Interviewer: How does a small protein grip an exposed strand edge, with backbone groups to pair and charged helices on either side? That is the problem posed by ribosomal RNA large subunit methyltransferase H from Nitrospirota.

The target sequence is MKINLIWVGRTKEQFIHEGIKKYLRLLGPYAEIGITEIKEEKGAEPAPMAEKEGDRIIRLRIPYVLMDEKGRQFTSPEFADFVRSRAPRLNLVLGGAYGVSGKVKAGAEEMISLSRMTFTHEMSRLFLLEQLFRAFSIIHKRGYHH

The starting minibinder is GLEVERVPLDVDLQSSGKSEVEADPKTGIKDGITYTVYLALTPEERTDDYVDVVYTIGLEDEDGDYVKTEYFIRYTPDVTNEDVQATLDELLAN

The predicted pose of the binder on its target:
Amino acid sequence: MKINLIWVGRTKEQFIHEGIKKYLRLLGPYAEIGITEIKEEKGAEPAPMAEKEGDRIIRLRIPYVLMDEKGRQFTSPEFADFVRSRAPRLNLVLGGAYGVSGKVKAGAEEMISLSRMTFTHEMSRLFLLEQLFRAFSIIHKRGYHH
Amino acid sequence: GLEVERVPLDVDLQSSGKSEVEADPKTGIKDGITYTVYLALTPEERTDDYVDVVYTIGLEDEDGDYVKTEYFIRYTPDVTNEDVQATLDELLAN
Repeated sequence: MKINLIWVGRTKEQFIHEGIKKYLRLLGPYAEIGITEIKEEKGAEPAPMAEKEGDRIIRLRIPYVLMDEKGRQFTSPEFADFVRSRAPRLNLVLGGAYGVSGKVKAGAEEMISLSRMTFTHEMSRLFLLEQLFRAFSIIHKRGYHH
Repeated sequence: GLEVERVPLDVDLQSSGKSEVEADPKTGIKDGITYTVYLALTPEERTDDYVDVVYTIGLEDEDGDYVKTEYFIRYTPDVTNEDVQATLDELLAN
């Protein structure tokens, strides 16, 4: 299965970067993972920055699922079924520190959520990778999920 | 997909030293847009059971807007430079 994770800016927190590398290694048997970094916009105004970042996401011209706190929520078995249903390719967009523009929301095939709680954008990257590994462990009937 | 001149790469797949191989930047075209294309490849890890390679593809338009994608690809230990080249060609066609 091919999974592309699309997010804005590089991962700056070292412990998050190392956590991402851990789960990428663990995912190796199950999926080819691509990580697409969109150029982070600099400025004082969140809405104009999100619009420019959104334009870059739309320019990729790919179908995608948007990670958004108001999206559909899952149990771990339900998320595993969702991931399986998207084979052979799943494109997931994660927003920047200030979320995503309305055009990115409107262009999404679906909006999904890992939690109603708010996380930093970098922590959300790590949590998504852990949840993907959990989903594949369920799909392949490994003992990771309890 | 991205239209770019084929980039031959010669990679030491037997080393676990994480020696990055970079190609000289090329001009590519995707959806009528001209990009400067940056290509790099890093043998990430080699074991008796697998070889992991990271492919980095950077696209920069004329306005300086860029996108960078890293692909994490696992091979069997018998992987060759021909297999790596075929993977790169496939990734560029996406």

Designer: All the structures and binding outcomes here are computed, not measured. The binder's fifth strand runs alongside the target's Ile33 to Lys39, while acidic binder residues meet nearby arginines and lysine. Each mutant is compared with the baseline, the best design so far.

Interviewer: What do the binder substitutions E45R, E70D and R74P do?

Designer: The mutant is predicted to bind far more weakly, with no reliable placement. Glu45 formed a salt bridge with target Arg25, Glu70 paired backbones with target Ile35, and Arg74 hydrogen-bonded to the target's Arg25 backbone. Charge reversal or proline in the strand could be responsible.

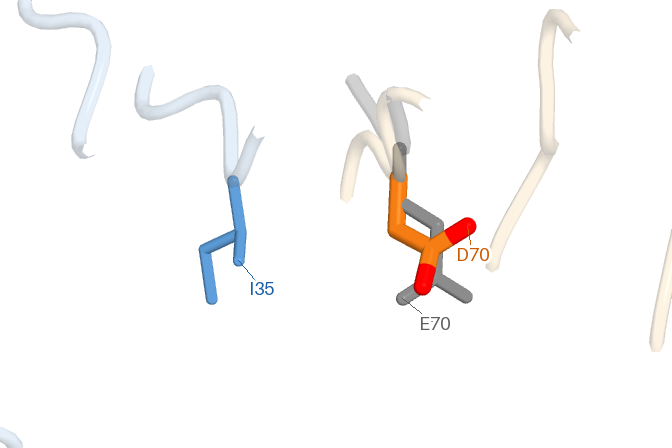
E70D near target Ile35, with the old side chain gray, the new one orange and target residues blue. These views use one predicted model apiece and draw its polar contacts as dashes; the text follows the consensus of the predictions, so the two can differ.

Interviewer: And F72Y?

Designer: It is predicted to bind more tightly and becomes the baseline. Like phenylalanine, tyrosine rests against the target's Leu24 and Ile35 and pairs backbones with its Ile33. The ring still suits this hydrophobic patch, but the contacts don't explain the hydroxyl's advantage.

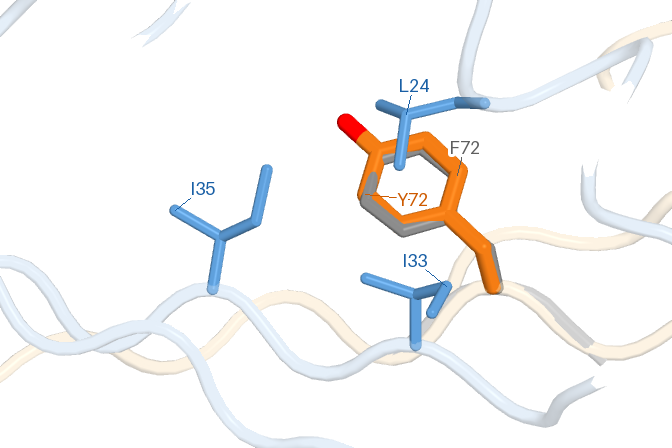
F72Y with target Leu24, Ile33 and Ile35.

Interviewer: What about V67L with Y72M?

Designer: Together they are predicted to be very harmful. Val67 sat against target Ile38, which leucine only grazes. Met72 loses the ring's packing and the backbone pairing. Both seem to fit less snugly, though their effects can't be separated.

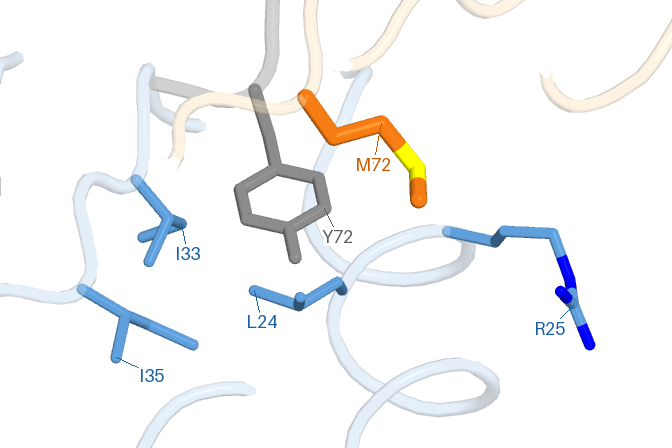
Y72M with target Leu24, Arg25, Ile33 and Ile35.

Interviewer: How do D65E, Y66F and R74M fare?

Designer: This mutant is predicted to bind more weakly. Asp65 bridged to target Arg56 and Arg59, whereas glutamate keeps only Arg56. Phe66 loses tyrosine's packing and backbone pairing with target Lys39. Met74 lies against target Gly28 and Pro29 but lacks arginine's hydrogen bond. Any of these losses could contribute.

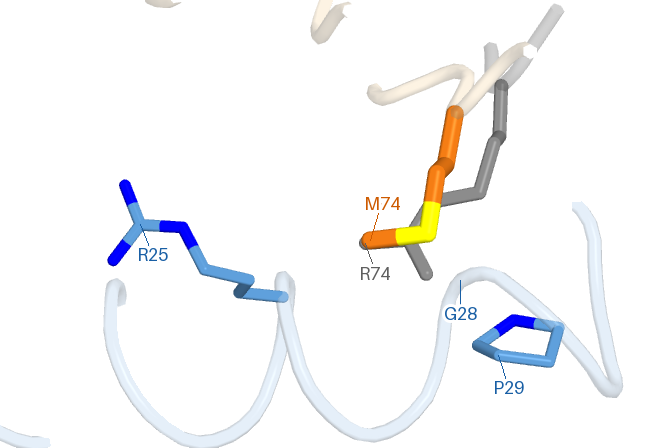
R74M with target Arg25, Gly28 and Pro29.

Interviewer: Take R74K and E90R.

Designer: Predicted binding is about the same, so the baseline stays. Lys74 gives up the hydrogen bond to target Arg25 and settles against Gly28 and Pro29. Position 90, once scarcely involved, gains a salt bridge to target Glu32 but approaches the like-charged Lys2. Gains and losses may cancel.

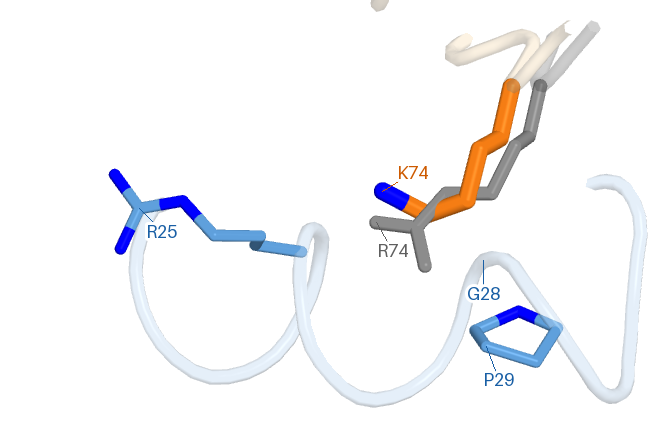
R74K with target Arg25, Gly28 and Pro29.

Interviewer: What does D31N do?

Designer: It is predicted to be harmless, but no improvement, and isn't kept. Asparagine leans on target Arg61 as aspartate did, suggesting that this loop contact doesn't need a charge.

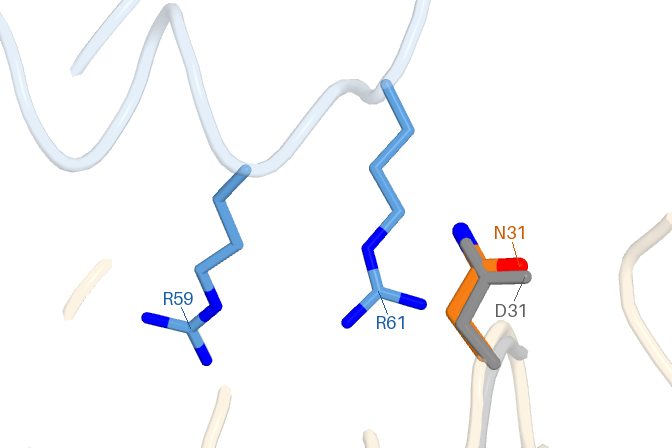
D31N with target Arg59 and Arg61.

Interviewer: And T69L?

Designer: That is predicted to be harmful. Leucine still touches target Thr36 but cannot make threonine's hydrogen bond, and binder Val67 loses its packing on target Ile38. A small, hydroxyl-bearing residue appears to suit this polar neighbor better.

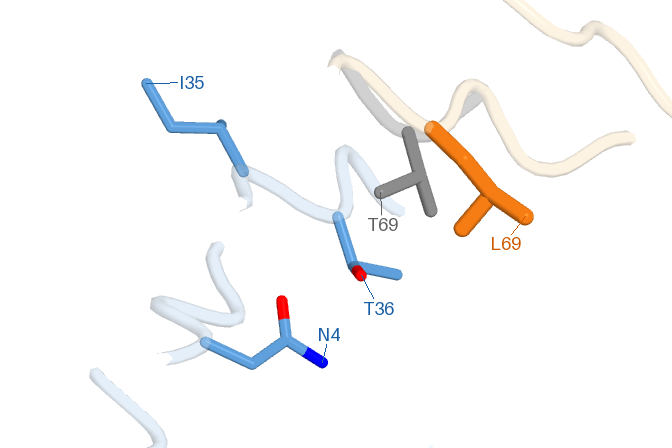
T69L with target Asn4, Ile35 and Thr36.

Interviewer: What happens with E22Y?

Designer: Predicted binding hardly changes, and the baseline stands. Neither residue makes lasting target contact from the binder's first strand. A new salt bridge between binder Asp31 and target Arg61 brings no evident benefit.

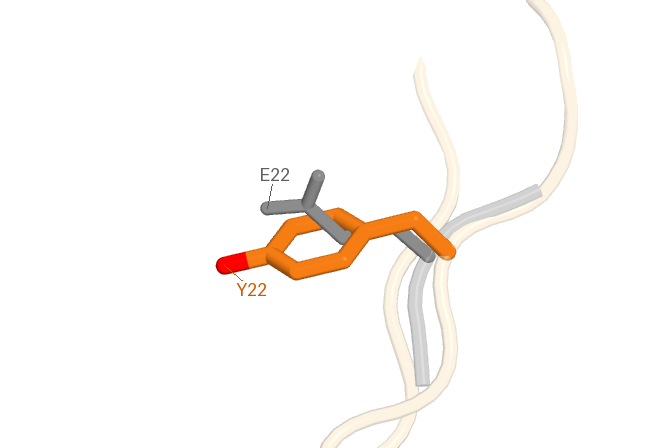
E22Y, with no target residue close enough to draw.

Interviewer: What about D10E, D31N and P43L?

Designer: The mutant is predicted to bind more tightly, and all three substitutions are carried forward. Asn31 keeps the contact with target Arg61, while positions 10 and 43 stay off the interface. Binder Glu44 and Glu45 even lose their salt bridges to target Lys21 and Arg25, so the contacts leave the gain unexplained.

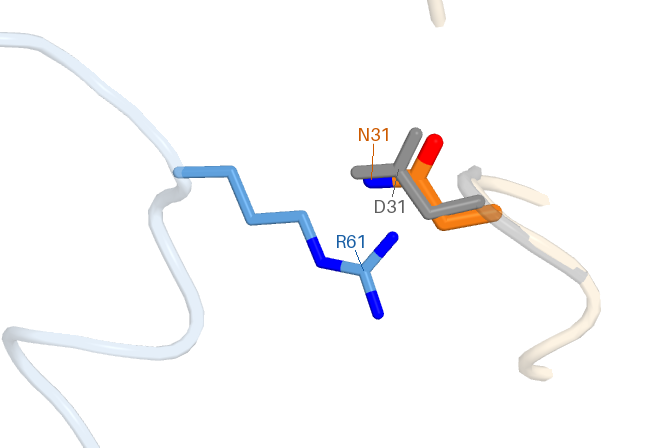
D31N with target Arg61.

Interviewer: How about Y50L, K68D and R74K?

Designer: They are predicted to be very harmful, leaving no dependable pose. Tyr50 brushed target Arg25, and Arg74 bonded to its backbone. Lys68 made both backbone bonds and a salt bridge with target Glu37, which aspartate would probably repel. That is plausible, but K68D isn't tested alone.

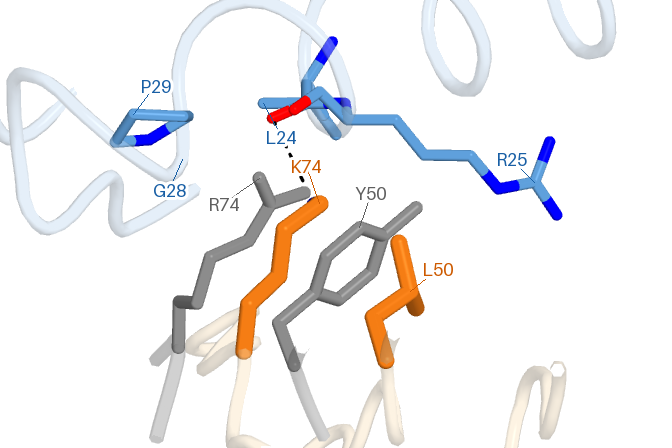
R74K and Y50L with target Leu24, Arg25, Gly28 and Pro29.

Interviewer: And P8E with K26Q?

Designer: The pair is predicted to be helpful and joins the baseline. Neither position holds the target before or after, but binder Glu44 regains its bridge to target Lys21, and Tyr66 packs against target Lys39. A more negative binder may suit this basic surface, though that is only an inference.

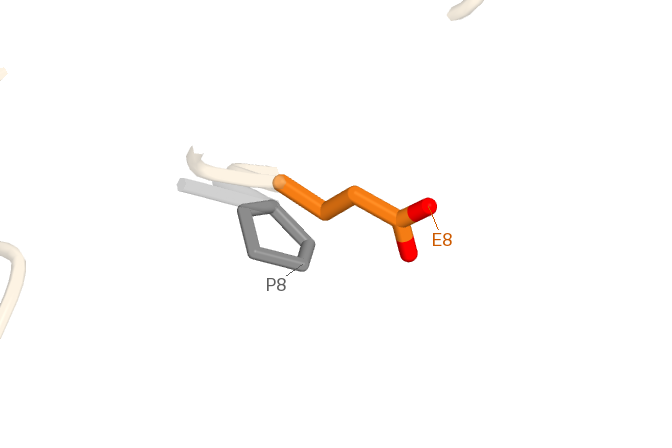
P8E, with no target residue near enough to show.

Interviewer: What do Y50S and T69N give?

Designer: A mutant predicted to bind much more weakly. Ser50 loses the light touch on target Arg25. Asn69 retains a hydrogen bond to target Thr36 but loses threonine's packing, and binder Ile73 comes away from target Glu32. Hydrogen bonding alone may not suffice at 69, although Y50S could also be responsible.

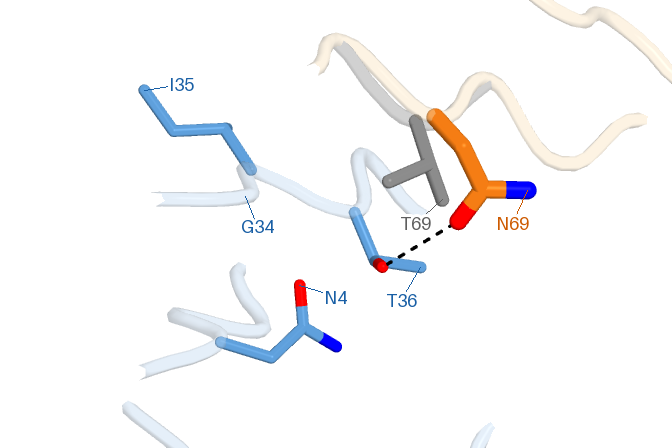
T69N with target Asn4, Gly34, Ile35 and Thr36.

Interviewer: What about Y72L?

Designer: It is predicted to be harmful. Leucine contacts target Lys21 instead of Leu24 and Ile35, and the pairing with target Ile33 goes. Farther along, binder residues 64 to 66 lose their bonds to target Lys39. Hydrophobicity alone seems insufficient, and the ring may help seat the whole strand.

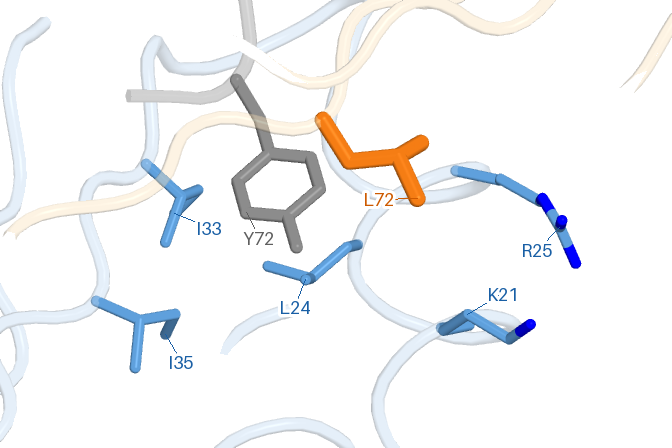
Y72L with target Lys21, Leu24, Arg25, Ile33 and Ile35.

Interviewer: Consider E44Q, E70P and Y72H.

Designer: This mutant is predicted to bind far more weakly, and no trustworthy pose emerges. Gln44 lacks the charge that paired with target Lys21. Pro70 has no backbone NH to offer target Ile35, and histidine puts a smaller, more polar ring where tyrosine met target Leu24. Each could plausibly hurt.

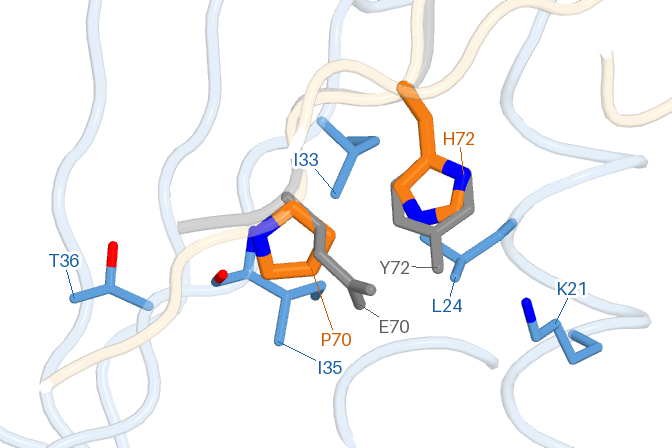
Y72H and E70P laid onto the earlier design's pose, with target Lys21, Leu24, Ile33, Ile35 and Thr36.

Interviewer: And E44Y with D65Y?

Designer: They are predicted to be harmful. The tyrosines lie against target Lys21 and Arg56, but Glu44's salt bridge to the former is gone, as are Asp65's to target Lys39 and Arg56. Aromatic packing apparently doesn't replace charge pairing here.

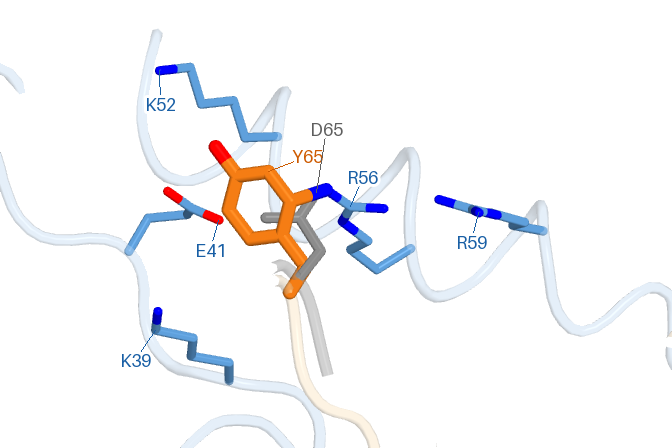
D65Y with target Lys39, Glu41, Lys52, Arg56 and Arg59.

Interviewer: What does Y50Q do?

Designer: It is predicted to bind more weakly. Tyrosine only skimmed target Arg25, and glutamine makes no lasting contact. So small a difference hardly explains the result; the ring might also support the binder's own loop.

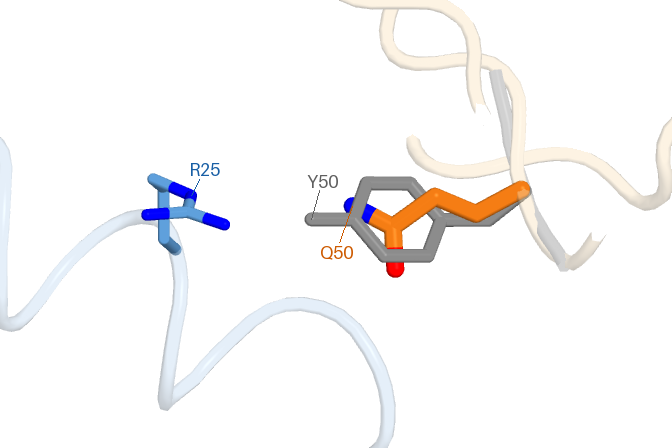
Y50Q with target Arg25.

Interviewer: And V67T?

Designer: That is predicted to be harmless, with no gain, so valine stays. Threonine has a similar branched shape and packs against target Ile38 too, suggesting that shape matters more than strict hydrophobicity.

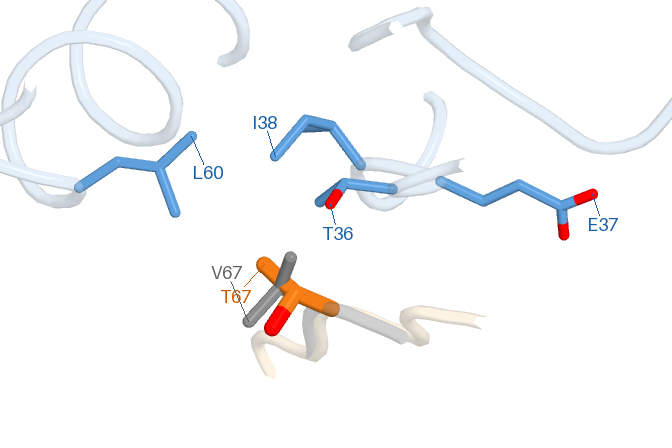
V67T with target Thr36, Glu37, Ile38 and Leu60.

Interviewer: How do I33V and Y72V fare?

Designer: The mutant is predicted to bind far more weakly. Binder Ile33 rested on target Arg59, whereas valine just brushes Arg61. Val72 scarcely reaches target Leu24, and the backbone bonds to target Ile33 and Lys39 disappear. The shorter side chains probably leave gaps, though neither is isolated.

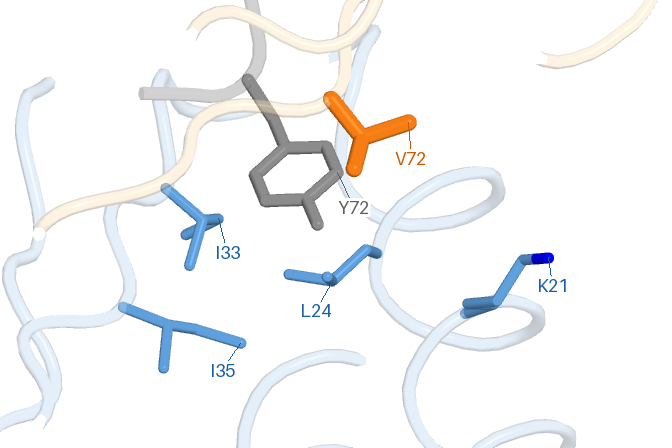
Y72V with target Lys21, Leu24, Ile33 and Ile35.

Interviewer: Which design is best overall?

Designer: The one carrying P8E, D10E, K26Q, D31N, P43L and F72Y. It is predicted to bind far more tightly than the start, with a confidently modelled interface.

Its sequence is GLEVERVELEVDLQSSGKSEVEADPQTGIKNGITYTVYLALTLEERTDDYVDVVYTIGLEDEDGDYVKTEYYIRYTPDVTNEDVQATLDELLAN

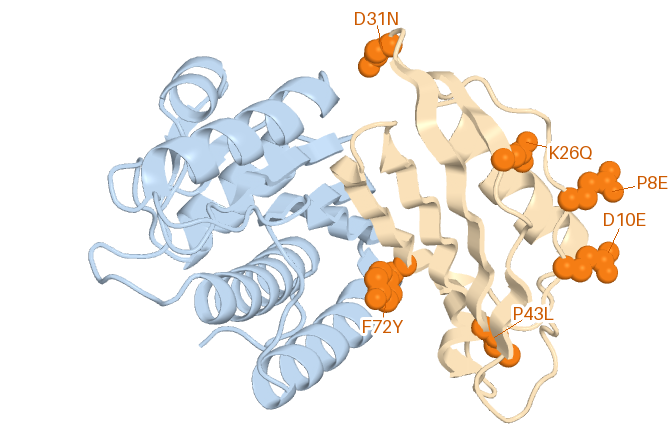
The whole final complex, with the target pale blue, the binder pale orange and side chains that differ from the start as orange spheres.

Interviewer: What does this target want from a binder?

Designer: The predictions favor an intact edge strand, with binder positions 66, 68, 70 and 72 pairing backbones with target Lys39, Glu37, Ile35 and Ile33. They favor a large aromatic ring at 72, preferably tyrosine, over the target's Leu24 and Ile35. Threonine at 69 supplies both packing and a hydrogen bond, valine or threonine fits at 67, and Tyr50 is worth keeping despite its slight contact.

Around that core, they favor complementary charges: acids at binder positions 44, 45, 61 and 65 facing the target's lysines and arginines, and lysine at 68 facing its Glu37. That evidence comes from contacts and combined substitutions, so it is less certain. They argue against aliphatic residues at 72 and leucine at 69 and, more tentatively, against prolines in the pairing strand and removing or reversing those charges.